# Reviewing a helical minibinder for an RCK C-terminal domain-containing protein

The starting design is an 89-residue minibinder that rests two helices against an RCK C-terminal domain-containing protein, possibly just one domain of it. All structures and binding outcomes here are computed, not measured.

Target: MARPWEADPKTGFKRRLGVSPQDLGVTTDNPDCPDIWELENGDVAVIGRDLTDSLGRRLPDGVSIGTDERLVVIPRSMLIAAKGYIPSV

Starting design: SREAIEEAADDKLQKAARIMREIAGIAERKRGDPRAARLRERGREVMARIVRLHEAIIREEDSGERARLTRELDRSLAELERIAEEIAQ

Predicted starting complex, target first:
């Protein structure tokens, strides 16, 4: 197999990692905000600002974006808030 | 060191996120109670301040100003803890 991992488009959402965007205070009245979710199959979904057409043109050496991929950006605070909800192995 | 300061600030944000998630959970169990709704909203305001203080600490280069921001972060964390105690009553 050329790729060891494939996303599963049929999986469901299991639980949010961290707190909601509203409870983190990173949104006003709009719900269109970054978020991080564990999926039913154990993978993680990230909603963020799509900067594929800007930062994606200035990638570090050895980094590429596949045709079915996007570069998304989330606040550092959201990642830090999610850390305590990632199960240890 | 800079790494130690960043780690300490990240730890405080993680603690704040845990507290805010507890506040949110209690508010959900008390859905319809205007006191619980007000306390969750206060929590969101404090959490937003904590997130801004965390970001400011990470970026600040002056040790005196970092110490001041850290004291504000600690006070805000204590306020969030009091809200958690109040909503649990």
């Amino acid at each position: 197999m050329a790729r060891p991992w494939e996303a599963d488009p049929k999986t469901g959402f299991k639980r949010r990692l961290g707190v909601s965007p509203q409870d983190l205070g990173v949104t006003t009245d709009n719900p269109d905000c970054p978020d991080i979710w564990e999926l039913e199959n154990g993978d993680v979904a990230v909603i963020g600002r799509d900067l594929t057409d800007s930062l994606g043109r200035r990638l570090p050496d050895g980094v590429s974006i596949g045709t079915d991929e996007r570069l998304v950006v989330i606040p550092r605070s959201m990642l830090i808030a999610a850390k305590g909800y990632i199960p240890s192995v | 060191s800079r790494e130690a300061i960043e780690e300490a600030a990240d730890d405080k944000l993680q603690k704040a996120a845990r507290i805010m998630r507890e506040i949110a959970g209690i508010a959900e169990r008390k859905r319809g109670d205007p006191r619980a709704a007000r306390l969750r909203e206060r929590g969101r305001e404090v959490m937003a301040r904590i997130v801004r203080l965390h970001e400011a600490i990470i970026r600040e280069e002056d040790s005196g100003e970092r110490a001041r921001l850290t004291r504000e972060l600690d006070r805000s964390l204590a306020e969030l803890e009091r809200i958690a105690e109040e909503i649990a009553q």

Binder helix 1 lays L13, Q14 and A17 along the target's S77, I80, A81 and K83, with D10 forming a salt bridge to target R76 and R21 hydrogen-bonding to the target backbone at R16 and G18. From helix 2, R40 and R44 pair with target D23, while M47 and V51 cover target L24.

## Trial 1: R44M and A48E

Together, R44M and A48E are predicted to diminish binding sharply. Binder R44 packs against target Q22 and D23 and pairs with the latter's charge, while A48 grazes target L24 and G25. The variant has no reliable pose. Removing a positive charge and adding a negative one near D23 could both contribute.

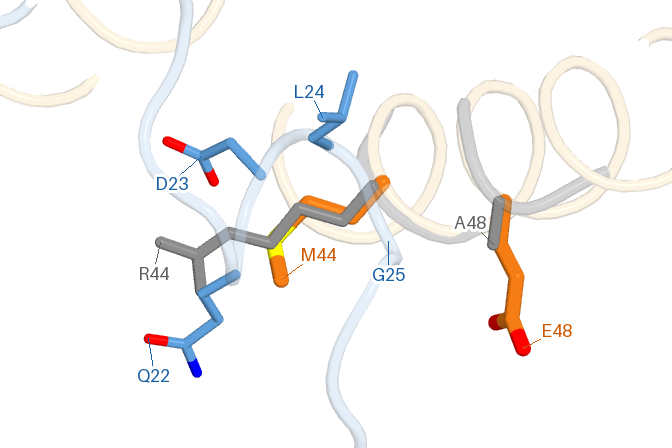
R44M and A48E beside target Q22, D23, L24 and G25, with old side chains gray, new ones orange and target residues blue. Only one of the repeated predictions is pictured each time, with dashes for its possible hydrogen bonds; the text goes by what most predictions agree on, which may be fewer bonds.

## Trial 2: A24V

The A24V variant is expected to be a weaker binder. This helix 1 alanine only brushes target D23, and with valine the complex cannot be modelled confidently. A branched side chain may crowd the aspartate or suit the helix less well.

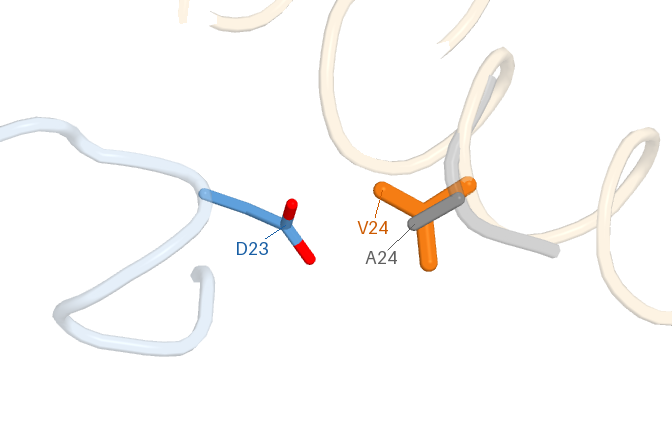
A24V near target D23.

## Trial 3: R18M and V51A

With R18M and V51A, the modelled interaction gets weaker. Methionine 18 packs on target Y85, which arginine only grazes, but alanine 51 gives up most of valine's contact with target L24 and S77. That lost packing may outweigh the gain, though neither substitution is tested alone.

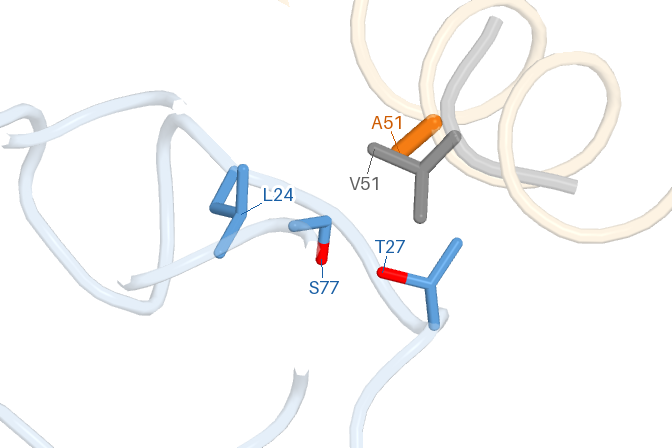
V51A with target L24, T27 and S77.

## Trial 4: R44P and M47A

Combining R44P with M47A is expected to hurt, and no dependable pose emerges. Proline cannot keep R44's salt bridge to target D23 and may distort helix 2, while alanine lacks methionine's reach toward target L24.

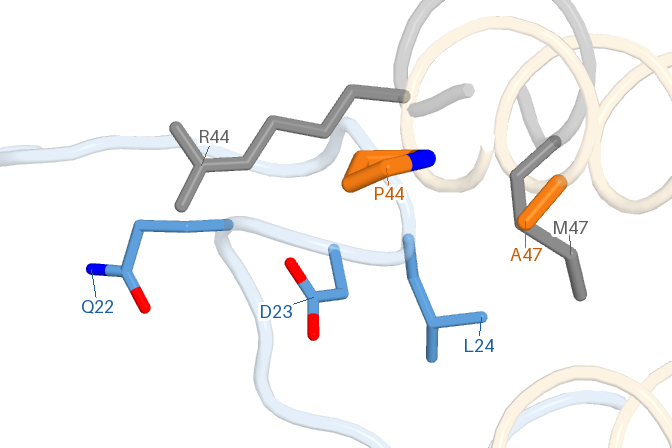
R44P and M47A facing target Q22, D23 and L24.

## Trial 5: M47L

M47L alone is predicted to diminish binding. Binder M47 lies against target L24, and the leucine variant's placement is uncertain. Both side chains are hydrophobic, so methionine's slender, flexible shape may be what matters.

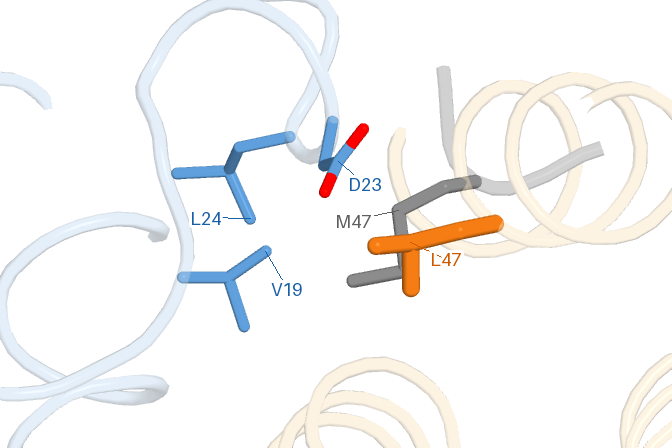
M47L beside target V19, D23 and L24.

## Trial 6: M47F and A48S

M47F with A48S is expected to make a weaker binder, again without a trustworthy pose. A rigid ring may fit poorly where methionine meets target L24, and serine adds polarity near target L24 and G25. Their effects cannot be separated.

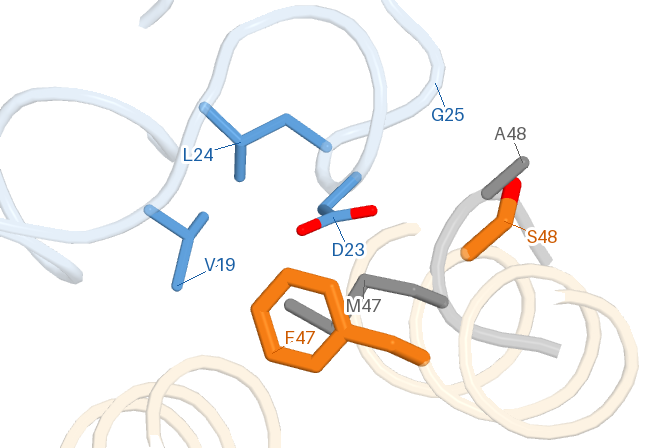
M47F and A48S with target V19, D23, L24 and G25.

## Trial 7: M20I and A48I

M20I and A48I together are predicted to boost binding. Isoleucine 20 keeps methionine's contact with target D23 and adds V19, and isoleucine 48 turns a glancing touch into packing on target G25. Binder M47 shifts from target L24 to D23, and V51 leaves target S77. Better coverage of this stretch of target plausibly explains the gain, and both substitutions enter the running best.

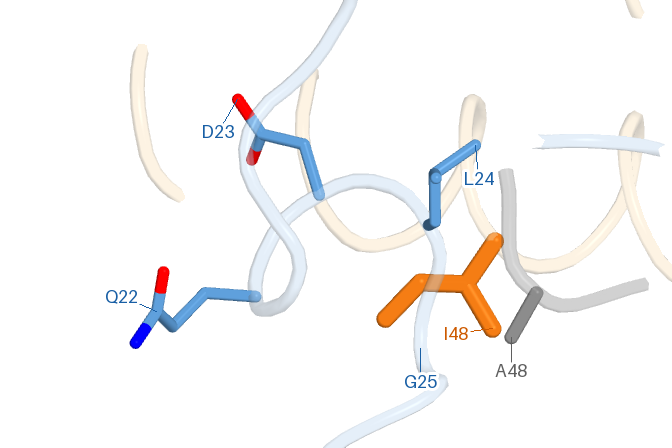
A48I against target Q22, D23, L24 and G25.

## Trial 8: R18A and R40K

The modelled interaction gets much weaker with R18A and R40K, and no pose is convincing. Binder R18 has little contact with target Y85, whereas R40 forms a salt bridge with target D23. Lysine keeps the charge but may miss arginine's reach and hydrogen-bond geometry. R18A could also contribute.

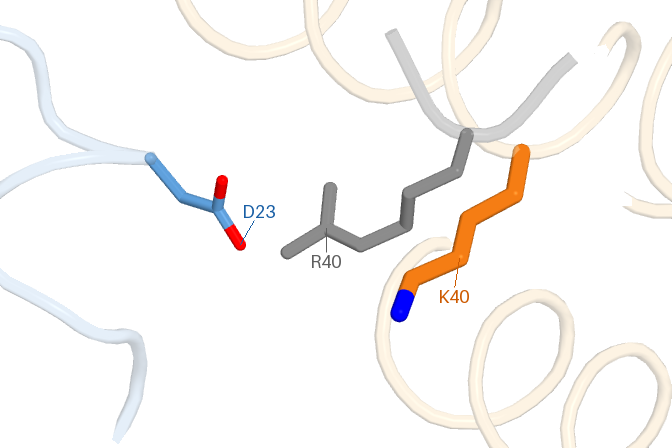
R40K near target D23.

## Trial 9: Q14E and H54N

Carrying Q14E and H54N, the design is expected to be a stronger binder. Glutamate 14 retains glutamine's packing on target I80 and K83 and adds a salt bridge to K83. Asparagine 54 hydrogen-bonds to target R76, which histidine only skims in the running best. Either polar contact could account for the gain, and both substitutions are carried forward.

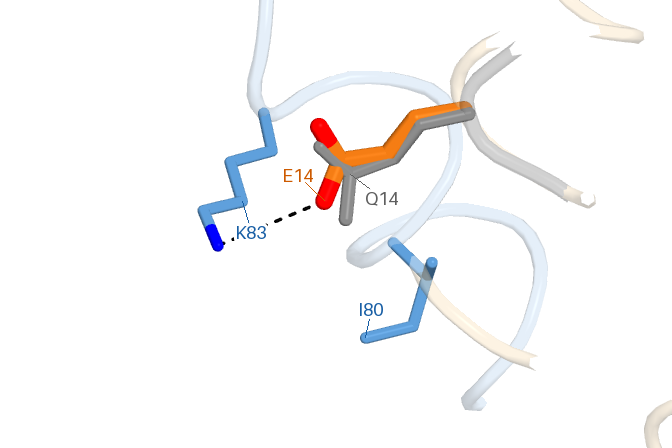
Q14E beside target I80 and K83.

## Trial 10: E14R and R44Y

E14R plus R44Y is expected to hurt badly. The binder's modelled position becomes unreliable. Arginine 14 would put a positive charge beside target K83, and tyrosine 44 has no charge to offer target D23, so two salt bridges are forfeited at once.

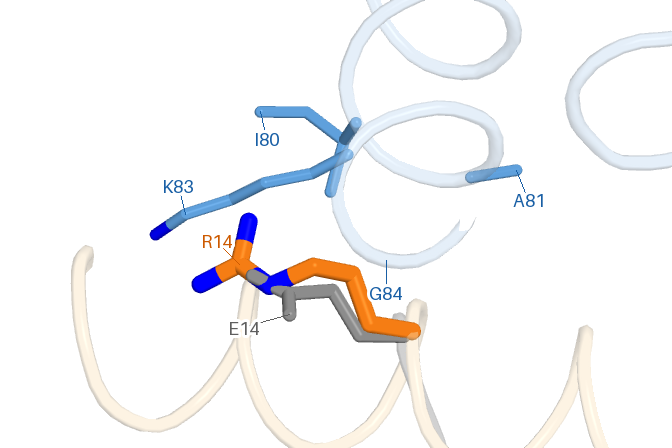
E14R, laid onto the earlier design's pose, with target I80, A81, K83 and G84.

## Trial 11: E14Y

On its own, E14Y is predicted to diminish binding greatly. Tyrosine touches more of the target, adding A81 and G84 and a hydrogen bond to the G84 backbone, and binder D11 takes over the salt bridge to target K83. However, binder R21 and R52 lose their hydrogen bonds to the target backbone at R16 and G25, respectively. The ring may push the binder out of register.

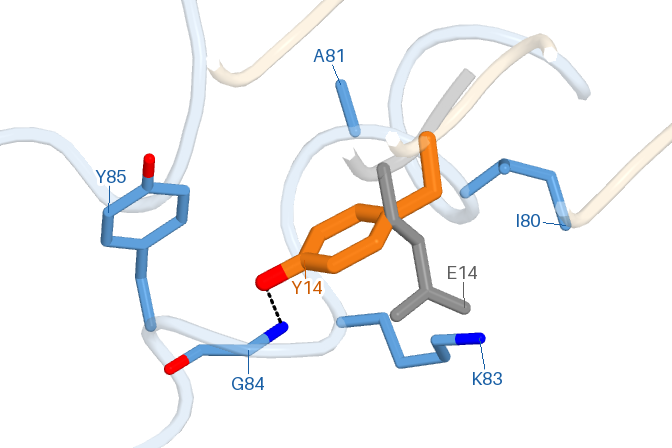
E14Y with target I80, A81, K83, G84 and Y85.

## Trial 12: L13Y

L13Y is expected to yield a far weaker binder. Leucine nestles against target S77 and I80, whereas the tyrosine variant has no confidently placed complex. The larger ring probably does not fit between the helices.

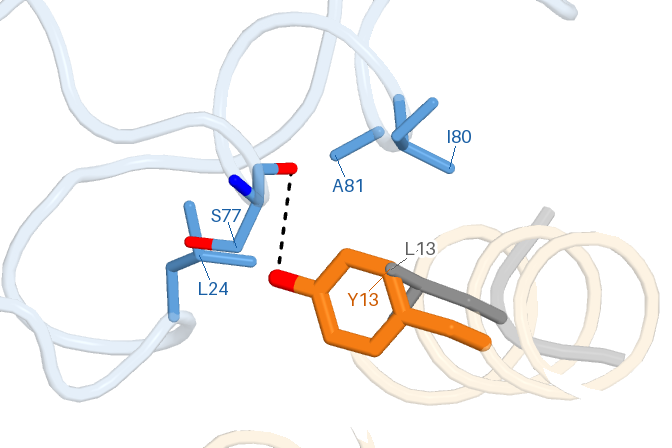
L13Y among target L24, S77, I80 and A81.

## Trial 13: L13A and R21K

Under L13A and R21K, the modelled interaction gets markedly weaker. Alanine 13 loses target S77 and scarcely reaches I80. Lysine 21 still hydrogen-bonds to the target's G18 backbone but not to R16, whereas arginine's broader tip spans both. Binder R52 also releases target G25. Either substitution could be responsible.

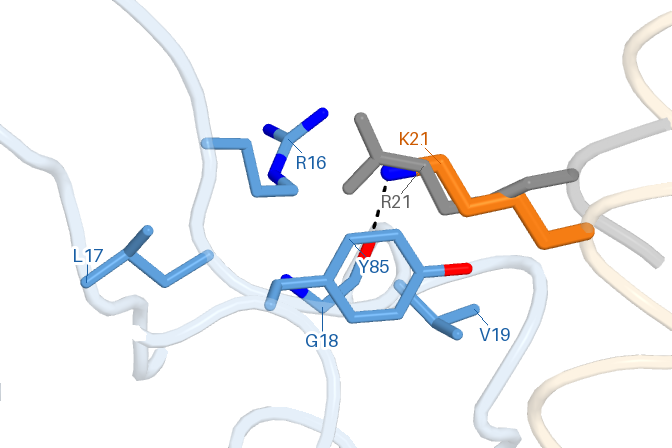
R21K beside target R16, L17, G18, V19 and Y85.

## Trial 14: R18P

R18P is expected to help, and it joins the running best. Arginine 18 packs on target Y85 in the preceding design, while proline hardly touches it. Packing of binder E14 on target I80 and of binder R21 on target G18 also disappears. The contacts do not explain the gain, and proline usually strains a helix.

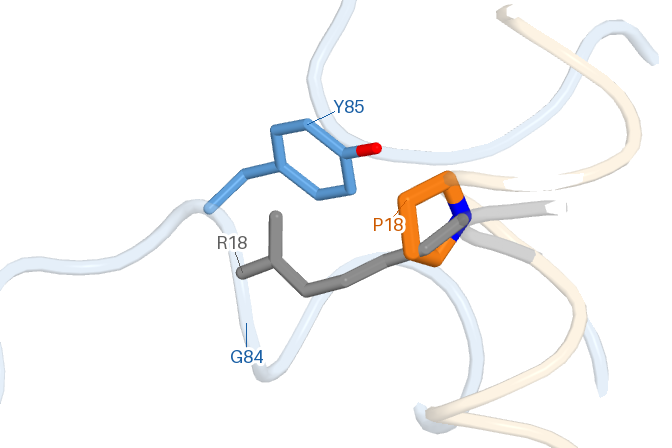
R18P near target G84 and Y85.

## Trial 15: E14Q and A17T

The pair E14Q and A17T is predicted to diminish binding. Glutamine 14 regains target I80 but loses the K83 salt bridge and the G84 backbone hydrogen bond that glutamate now makes. Threonine 17 extends alanine's contact with target A81 to G18, V19 and Y85. That extra packing may be crowding, or may simply not repay the polar losses.

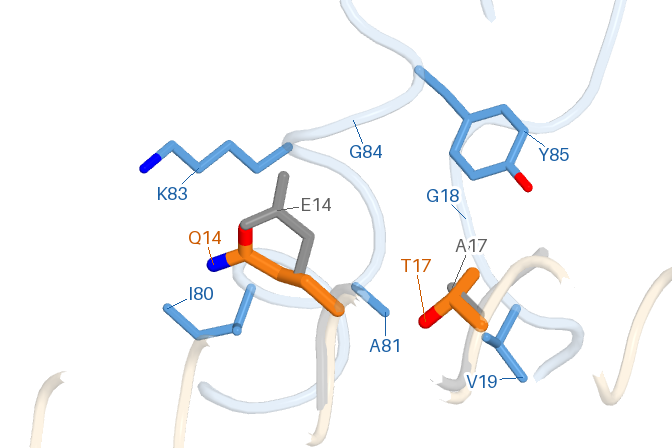
A17T and E14Q with target G18, V19, I80, A81, K83, G84 and Y85.

## Trial 16: R40E and E55K

R40E and E55K are expected to hurt substantially. Neither new side chain keeps a steady contact with the target. Binder E55 only grazes target S77, so replacing R40's salt bridge with a charge that repels target D23 is the likelier cause, though it is not isolated.

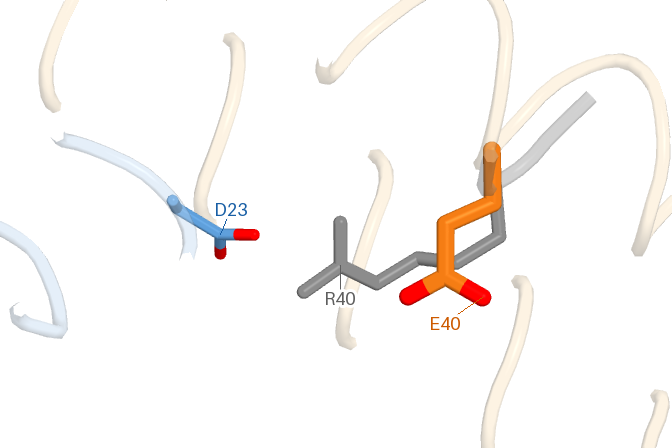
R40E near target D23.

## Trial 17: R44Y

With R44Y alone, the modelled interaction gets far weaker. Tyrosine still packs on target D23 but loses the salt bridge and the contact with target Q22. The binder's hydrogen bonds to the target backbone at R16 and G25 also go. Bulk apparently cannot replace arginine's charge here.

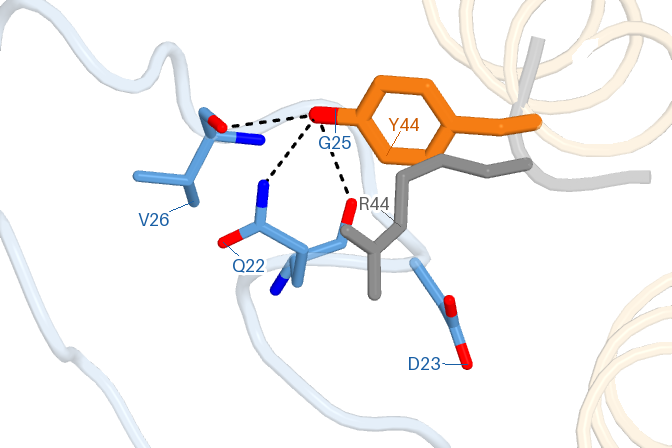
R44Y beside target Q22, D23, G25 and V26.

## The resulting design and the target's preferences

The overall best comes from trial 14 and carries Q14E, R18P, M20I, A48I and H54N. It has a confidently modelled interface and is expected to be a much stronger binder than the starting design.

Final design: SREAIEEAADDKLEKAAPIIREIAGIAERKRGDPRAARLRERGREVMIRIVRLNEAIIREEDSGERARLTRELDRSLAELERIAEEIAQ

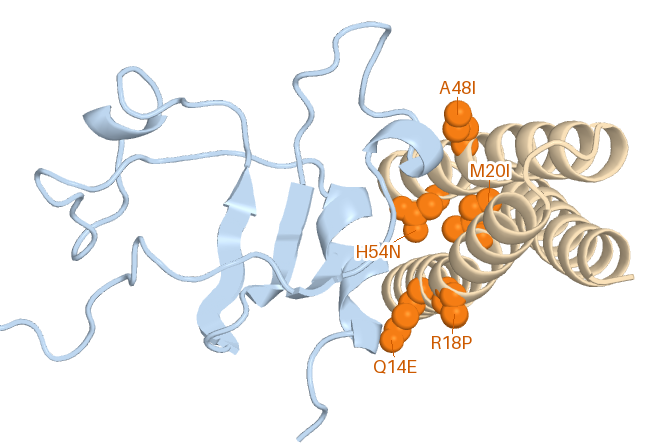
The whole final complex, with the target pale blue, the binder pale orange and side chains that differ from the start as orange spheres.

The predictions favor complementary charges around a snug hydrophobic center. Binder R40 and R44 meet target D23, with the clearest evidence for R44. E14 meets target K83, and D10 and N54 engage target R76. Binder R21 and R52 hold the target backbone, although D10 and R52 are never varied.

For packing, the predictions favor leucine at binder position 13, isoleucines at 20 and 48, valine at 51, methionine at 47 and small alanines at 17 and 24. Several of these preferences rest only on paired substitutions, and the benefit of proline 18 remains unexplained.

They disfavor tyrosine at 13, 14 or 44, and variants that reverse a salt-bridging charge or swap R21 or R40 for lysine also fare poorly. Added contact is a poor trade in these models when it costs the binder its salt bridges or its hydrogen bonds to the target backbone.